Side-chain swaps in a minibinder against RecX

The target is the regulatory protein RecX from Porphyromonas.

Target sequence: MTPENLYRKVSSYCSSAERCPAEVAQWLWRHGIDAEDHSFIIEKLKADNFINEERFIHAFASDKLRFSGWGPFKIKQELLQRDLPEAAVERIVREVMDEEDAPRLLREMLTKKLLSLNDPTPDEIQRKVITWAMNRGFDLDEILSILKEF

Starting binder: MTEEEQYRLLSELIQSFWYFQYLRNKRRRNGEDTSELEEILDELREAMIELIDEMLEDNPNILDEEDLEDFPEIMYRDPYDEIFGPR

Folding the sequences together gives this model.
């Protein structure tokens, strides 16, 4: 495969969705590209704006909150595993929580979880909802604060 | 231990587990020794299992069946393999 043809394919891969450097490195590895060439290709993709770490963080956080119901702790943990800068992860995840009105989304999720329970007691409702939400990466104090409204 | 104290401890254990898993995976990527971090992760798993068992004995409905089926797999899920492959 020629260098021009490789770059066209990997840039096309990056155009189909926001990608982080780790995902691009995995794609390059699967396509037989030596690890010593990964940094050069990734830096060129950044320079050509095919990938951008902060754009990826924002898209990932928004998507996981809205469509997967992940809380900020789980989102941050998954982003850190991708070797993304800790300072940028912390800042942008906080921005997304504010932009998407995460407390309202959490309240909607807790309401849906409560409706899925069959004939529970008030204490049973509280216990199940707290544990469930913590497992999804939401903060205990925030969960408790919202549950006081019920 | 009160019920609220159990929830706070569980929250701390979950967050500690995720943090040490991140550190262990970072060392693994760098080819560094992970043995001390593996011990910490094992201790955290054991503490979480014991705490959940205690919480379930006191309050059998603290987790529903779906959450119970996922909880052990979540503790043993390794996002490193999902992101970087099985190496």
């Amino acid at each position: 495969m020629t260098p021009e043809n490789l770059y066209r394919k990997v840039s096309s891969y990056c155009s189909s969705a926001e990608r982080c450097p780790a995902e691009v490195a995995q794609w390059l590895w699967r396509h037989g590209i030596d690890a010593e060439d990964h940094s050069f290709i990734i830096e060129k993709l950044k320079a050509d704006n095919f990938i951008n770490e902060e754009r990826f963080i924002h898209a990932f956080a928004s998507d996981k909150l809205r469509f997967s119901g992940w809380g900020p702790f789980k989102i941050k943990q998954e982003l850190l595993q991708r070797d993304l800068p800790e300072a940028a992860v912390e800042r942008i995840v906080r921005e997304v929580m504010d932009e998407e009105d995460a407390p309202r989304l959490l309240r909607e999720m807790l309401t849906k979880k409560l409706l899925s329970l069959n004939d529970p007691t008030p204490d049973e409702i509280q216990r199940k909802v707290i544990t469930w939400a913590m497992n999804r990466g939401f903060d205990l104090d925030e969960i408790l604060s919202i549950l006081k409204e019920f | 231990m009160t019920e609220e104290e159990q929830y706070r401890l569980l929250s701390e254990l979950i967050q500690s587990f995720w943090y040490f898993q991140y550190l262990r995976n970072k060392r693994r990527r760098n080819g560094e020794d992970t043995s001390e971090l593996e011990e910490i992760l094992d201790e955290l798993r054991e503490a979480m299992i014991e705490l959940i068992d205690e919480m379930l004995e006191d309050n059998p409905n603290i987790l529903d069946e779906e959450d119970l089926e996922d909880f052990p797999e979540i503790m043993y899920r390794d996002p490193y393999d999902e992101i970087f492959g099985p190496r």

All structures and effects described here come from computation, not from experiment.

The first round tries L63E+R77L, and predicted binding is far weaker than for the starting design, which remains the reference. Both are loop positions: binder Leu63 rests on target Thr131, and binder Arg77 forms a salt bridge with target Glu78. The swaps put charge at a hydrophobic contact and remove it from an ion pair. Either could hurt, but the variant cannot be placed reliably on RecX.

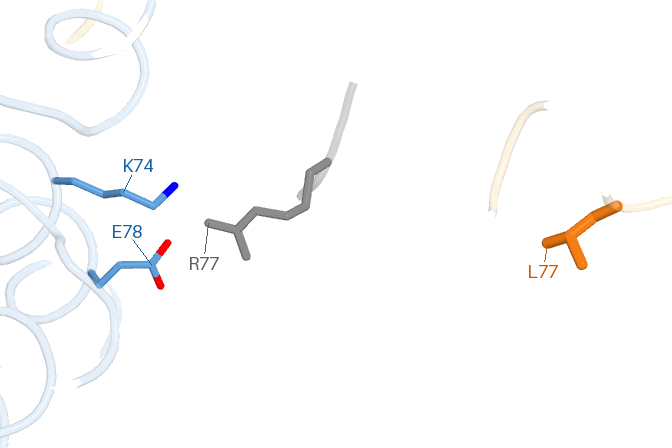
R77L laid onto the earlier pose, with the old side chain gray, the new one orange and target Lys74 and Glu78 blue. In every panel, a dashed line is a polar contact in that particular model; the text follows the consensus of the predictions, so the two can differ.

With F71L, in the binder's third helix, predicted affinity rises. Leucine lies against target Asn135 just as phenylalanine did. Nearby, binder Glu66 takes over from binder Asp67 as a partner of target Lys113, and gains a hydrogen bond and packing with target Trp132. The smaller side chain may let this helix settle differently. Leu71 goes into the reference.

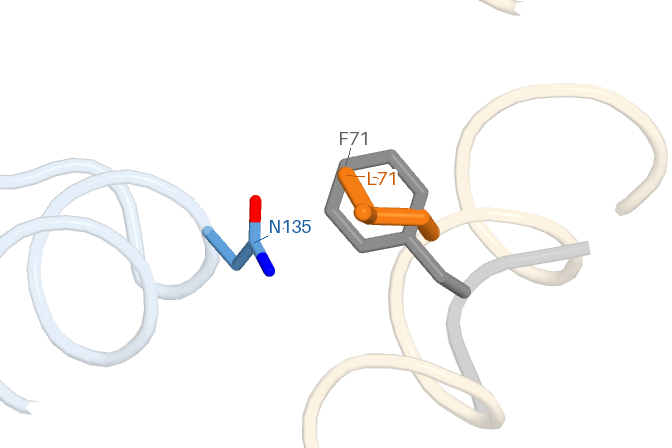
F71L beside target Asn135.

E3Q+D64P is predicted to bind worse. In the first helix, binder Glu3 pairs with target Arg127, which neutral glutamine only grazes. In the loop, proline gives up the salt bridge from binder Asp64 to target Lys113. Binder Glu66 also loses Lys113, and binder Leu63 leaves target Thr131, perhaps because proline constrains the backbone. The two swaps' effects cannot be separated.

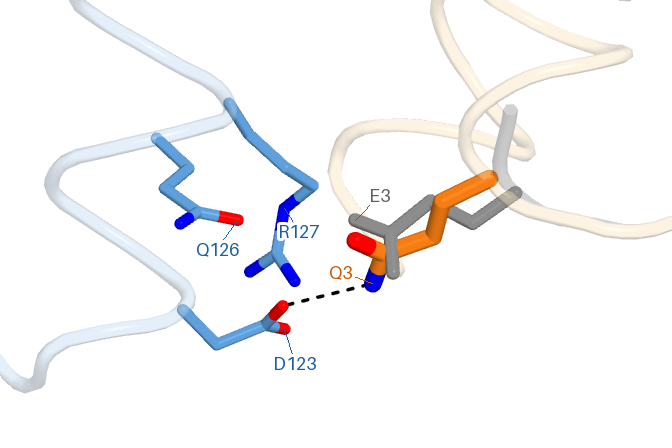
E3Q with target Asp123, Gln126 and Arg127.

Next is N25Q, in the first helix, and predicted affinity falls steeply. Binder Asn25 hydrogen-bonds to target Gln81. Glutamine offers the same amide one methylene farther out, so the site may be sensitive to reach, although there is no trustworthy model of this complex to confirm it.

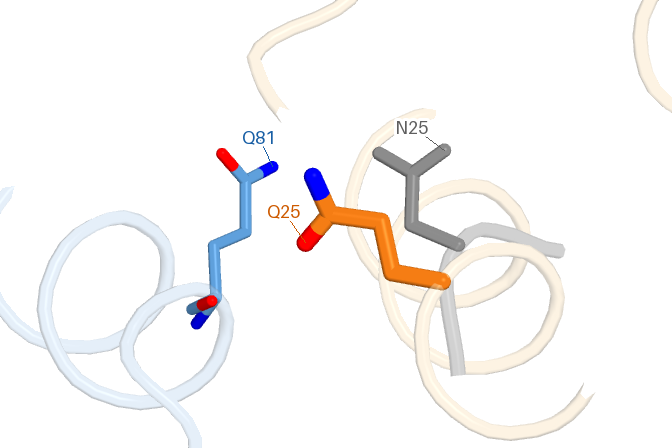
N25Q next to target Gln81.

For E3Q+E66R, predicted binding is weaker. Binder Gln3 stays against target Arg127 but cannot form the salt bridge. Binder Glu66 engages target Lys113, Arg136 and Trp132, whereas arginine finds no lasting partner, and binder Asp64 lets go of Lys113 too. Both swaps remove acids facing basic target residues, a plausible shared cause.

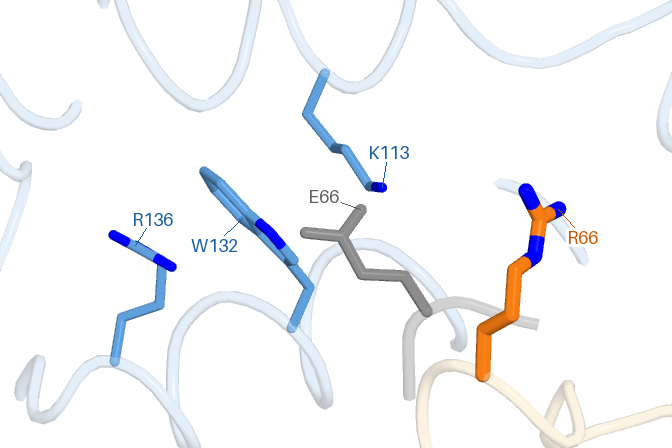
E66R with target Lys113, Trp132 and Arg136.

S11F, in the first helix, is predicted to bind better. Binder Ser11 hardly reaches target Met134 and Leu140, while phenylalanine sits against both, as well as target Phe73 and Asp139. Binder Tyr7 loses its contact with Met134, but covering this largely hydrophobic patch with a ring seems to outweigh that. This design becomes the reference.

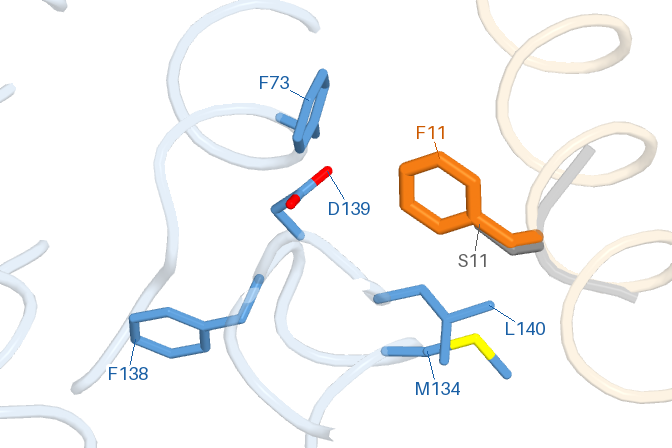
S11F among target Phe73, Met134, Phe138, Asp139 and Leu140.

The pair E3H+F11A gives lower predicted affinity. Histidine does not maintain the hold of binder Glu3 on target Arg127, and alanine keeps only target Met134 from the patch that binder Phe11 covers. Losing the ring probably matters, given the previous round, but a salt bridge disappears at the same time.

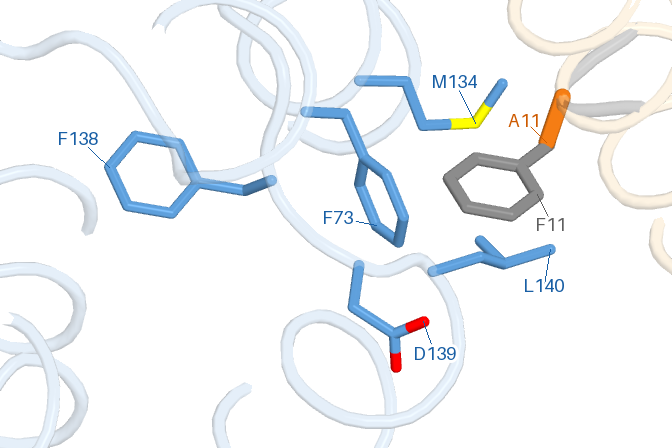
F11A with target Phe73, Met134, Phe138, Asp139 and Leu140.

With D64Q alone, predicted binding is weaker. The binder's loop aspartate pairs with target Lys113, while glutamine makes no persistent contact, and the hydrogen bond from binder Glu66 to target Trp132 goes as well. The acid may therefore both attract the lysine and steady the neighbouring helix.

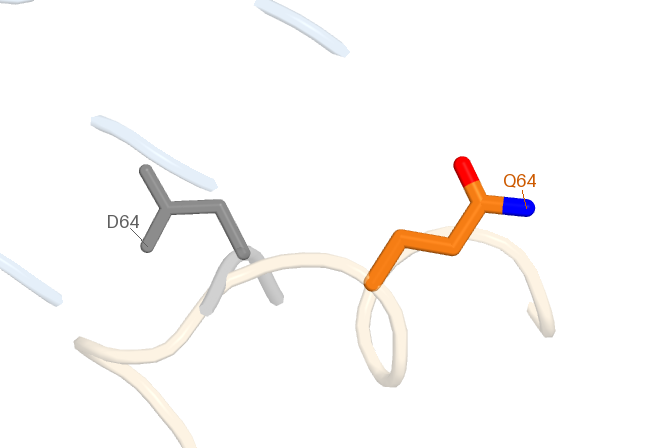
D64Q, with the old binder laid onto the new pose.

R8E reverses a charge in the first helix, and predicted affinity falls. Binder Arg8 lies along target Leu140 and forms a salt bridge with target Asp141. Glutamate keeps the leucine contact but loses the ion pair, and its negative charge may be unwelcome so near the aspartate.

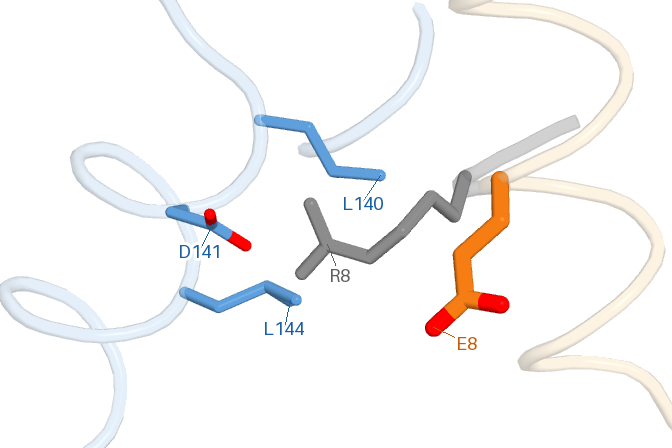
R8E near target Leu140, Asp141 and Leu144.

One residue earlier, Y7K is predicted to bind far worse. Binder Tyr7 leans on target Ile130 and Leu140 and hydrogen-bonds to the backbone of target Arg127. No dependable arrangement emerges for the lysine variant. A flexible, charged chain is presumably a poor substitute for a ring among hydrophobic residues and beside an arginine.

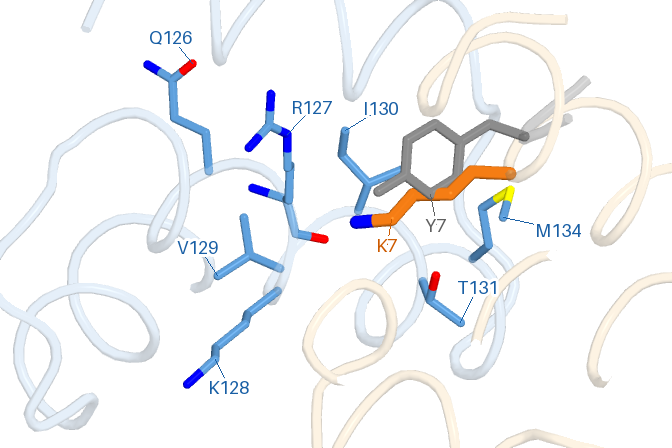
Y7K laid onto the earlier pose, with target residues including Arg127, Ile130, Thr131 and Met134.

In the fourth helix, P79Q makes predicted binding much weaker. Binder Pro79 sits against target Gln81, and the variant's placement is too uncertain to say what glutamine does instead. Proline may matter for its compact shape, for the backbone geometry it imposes, or for both.

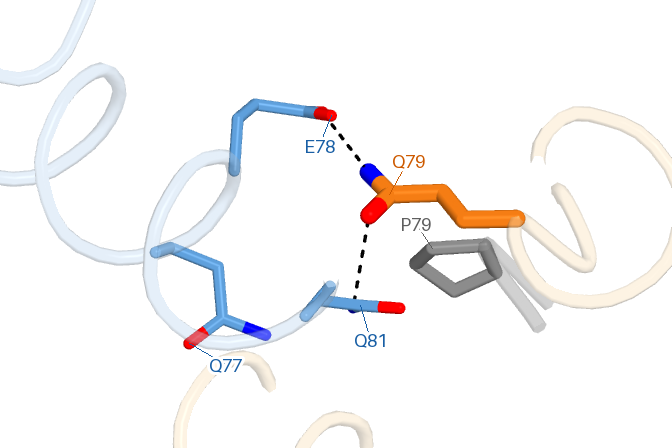
P79Q with target Gln77, Glu78 and Gln81.

R8H leaves predicted affinity about the same, and the reference keeps arginine. Like glutamate, histidine holds on to target Leu140 and loses the salt bridge to target Asp141. That bridge thus looks dispensable, and the cost of R8E more likely comes from introducing a negative charge.

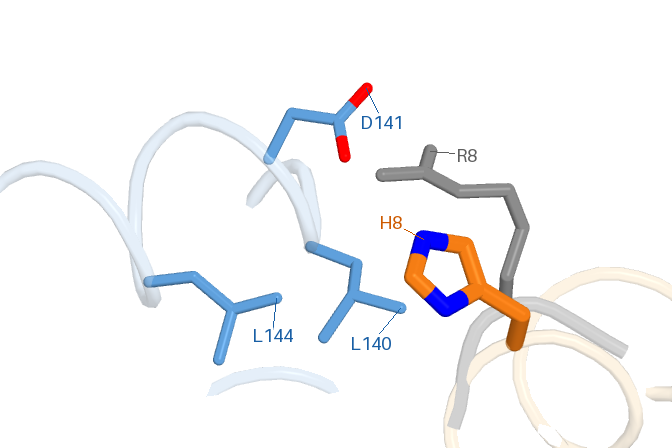
R8H near target Leu140, Asp141 and Leu144.

With the loop swap N59D, predicted binding is essentially unchanged. Binder Asn59 only brushes target Arg127, whereas aspartate lies against it and forms a salt bridge. Meanwhile binder Tyr7 trades its hydrogen bond to that arginine's backbone for packing. The changes may cancel, or the new ion pair may be worth little. The swap is not kept.

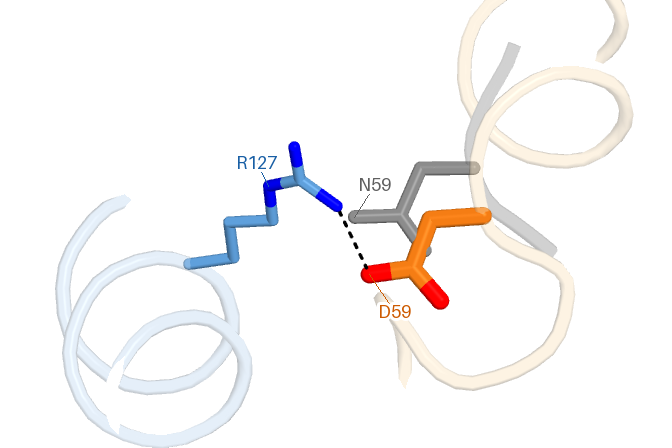
N59D beside target Arg127.

N25Q returns, now on the reference containing Phe11, and predicted affinity is again far lower. This time the contacts can be read: binder Gln25 touches target Gln81 and hydrogen-bonds to its backbone, replacing the bond asparagine makes. That fits a difference in reach, but hardly explains so large a loss.

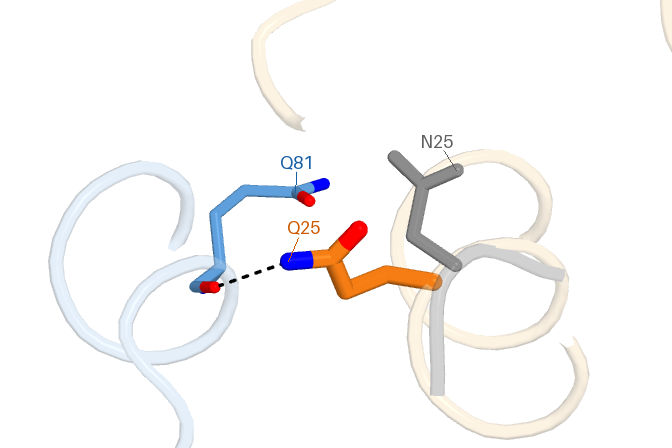
N25Q with target Gln81.

L63Q is predicted to bind worse. Binder Leu63 rests on target Thr131, while the polar glutamine has no stable contact. New contacts appear with target Arg127 and Lys128, but binder Asp64 and Glu66 both lose target Lys113, and Glu66 loses its hydrogen bond to target Trp132. The leucine seems to anchor the loop so that these acids meet their partners.

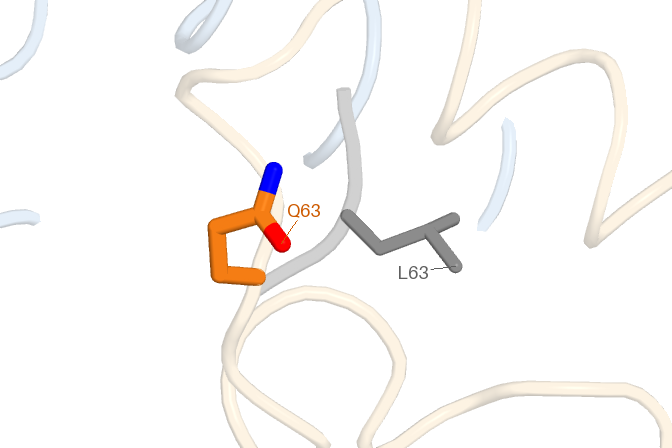
L63Q, with the old binder laid onto the new pose.

For F11A+I62G, predicted affinity falls. Alanine retains only target Leu140 from the ring's contacts. Binder Ile62 skims the target, as does glycine, yet binder Asp64 and Glu66 again part from target Lys113. A looser loop and an uncovered hydrophobic patch could both contribute.

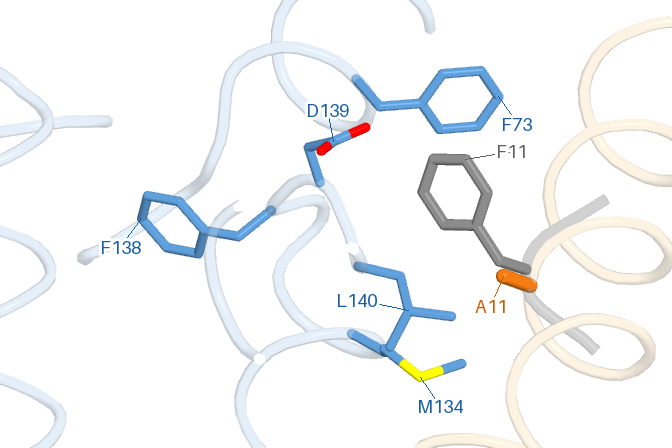
F11A among target Phe73, Met134, Phe138, Asp139 and Leu140.

Y7F+Y80F removes two hydroxyls, and predicted binding is far stronger. Binder Phe7 stays on target Ile130 but gives up target Leu140 and the hydrogen bond to the backbone of target Arg127. Binder position 80, in the fourth helix, has no sustained target contact before or after. Elsewhere, binder Asn61 and Leu63 gain backbone hydrogen bonds with target Lys128, and binder Glu66 gains a salt bridge to target Arg136. The binder may be seating differently, but neither swap can be credited alone. Both are kept.

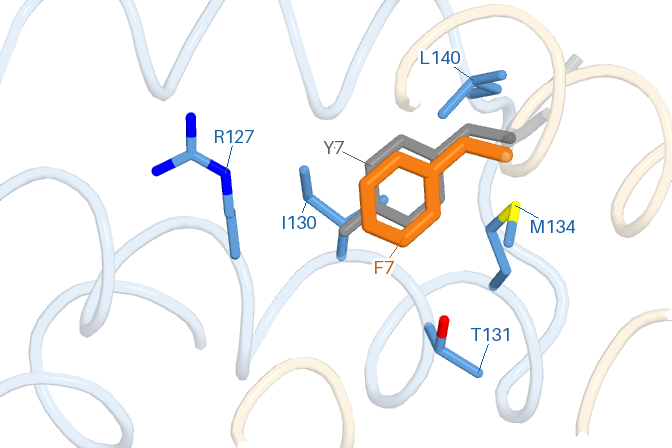
Y7F with target Arg127, Ile130, Thr131, Met134 and Leu140.

The best design overall carries Y7F+S11F+F71L+Y80F and is predicted to bind far better than the start.

Final binder: MTEEEQFRLLFELIQSFWYFQYLRNKRRRNGEDTSELEEILDELREAMIELIDEMLEDNPNILDEEDLEDLPEIMYRDPFDEIFGPR

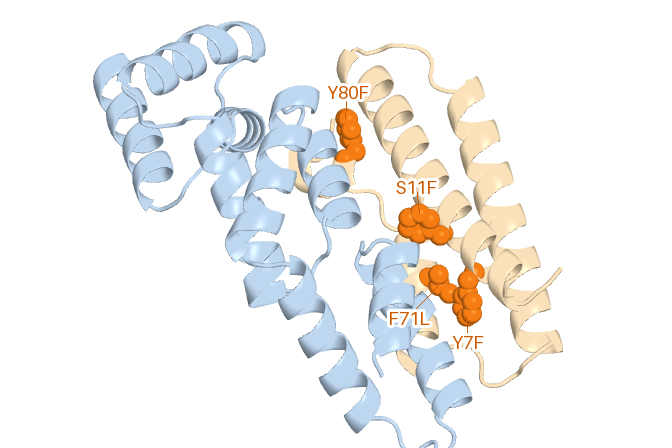
The final complex, with the target pale blue, the binder pale orange and the side chains that differ from the start as orange spheres.

Against RecX, the predictions favor aromatic rings at binder positions 7 and 11, over the hydrophobic surface formed by target Phe73, Ile130, Met134 and Leu140. Phe11 helps on its own, while Phe7 is supported only together with Phe80. They also favor leucine at binder position 63 against target Thr131, and leucine over phenylalanine at 71 beside target Asn135. Around target Gln81, they prefer the binder's compact Asn25 and Pro79. Binder Trp18 also lies against the target, around Phe73 and Gln77, but is never varied.

Acids are favored at binder positions 64 and 66, facing target Lys113 and, for 66, Arg136, and at position 3, facing target Arg127, though the evidence for 3 and 66 comes only from paired swaps. Not every salt bridge counts, since losing one with R8H or adding one with N59D leaves predicted affinity about level. The predictions argue against an acid at binder position 8, lysine at 7, a small residue at 11, and glutamine at 25, 63, 64 or 79.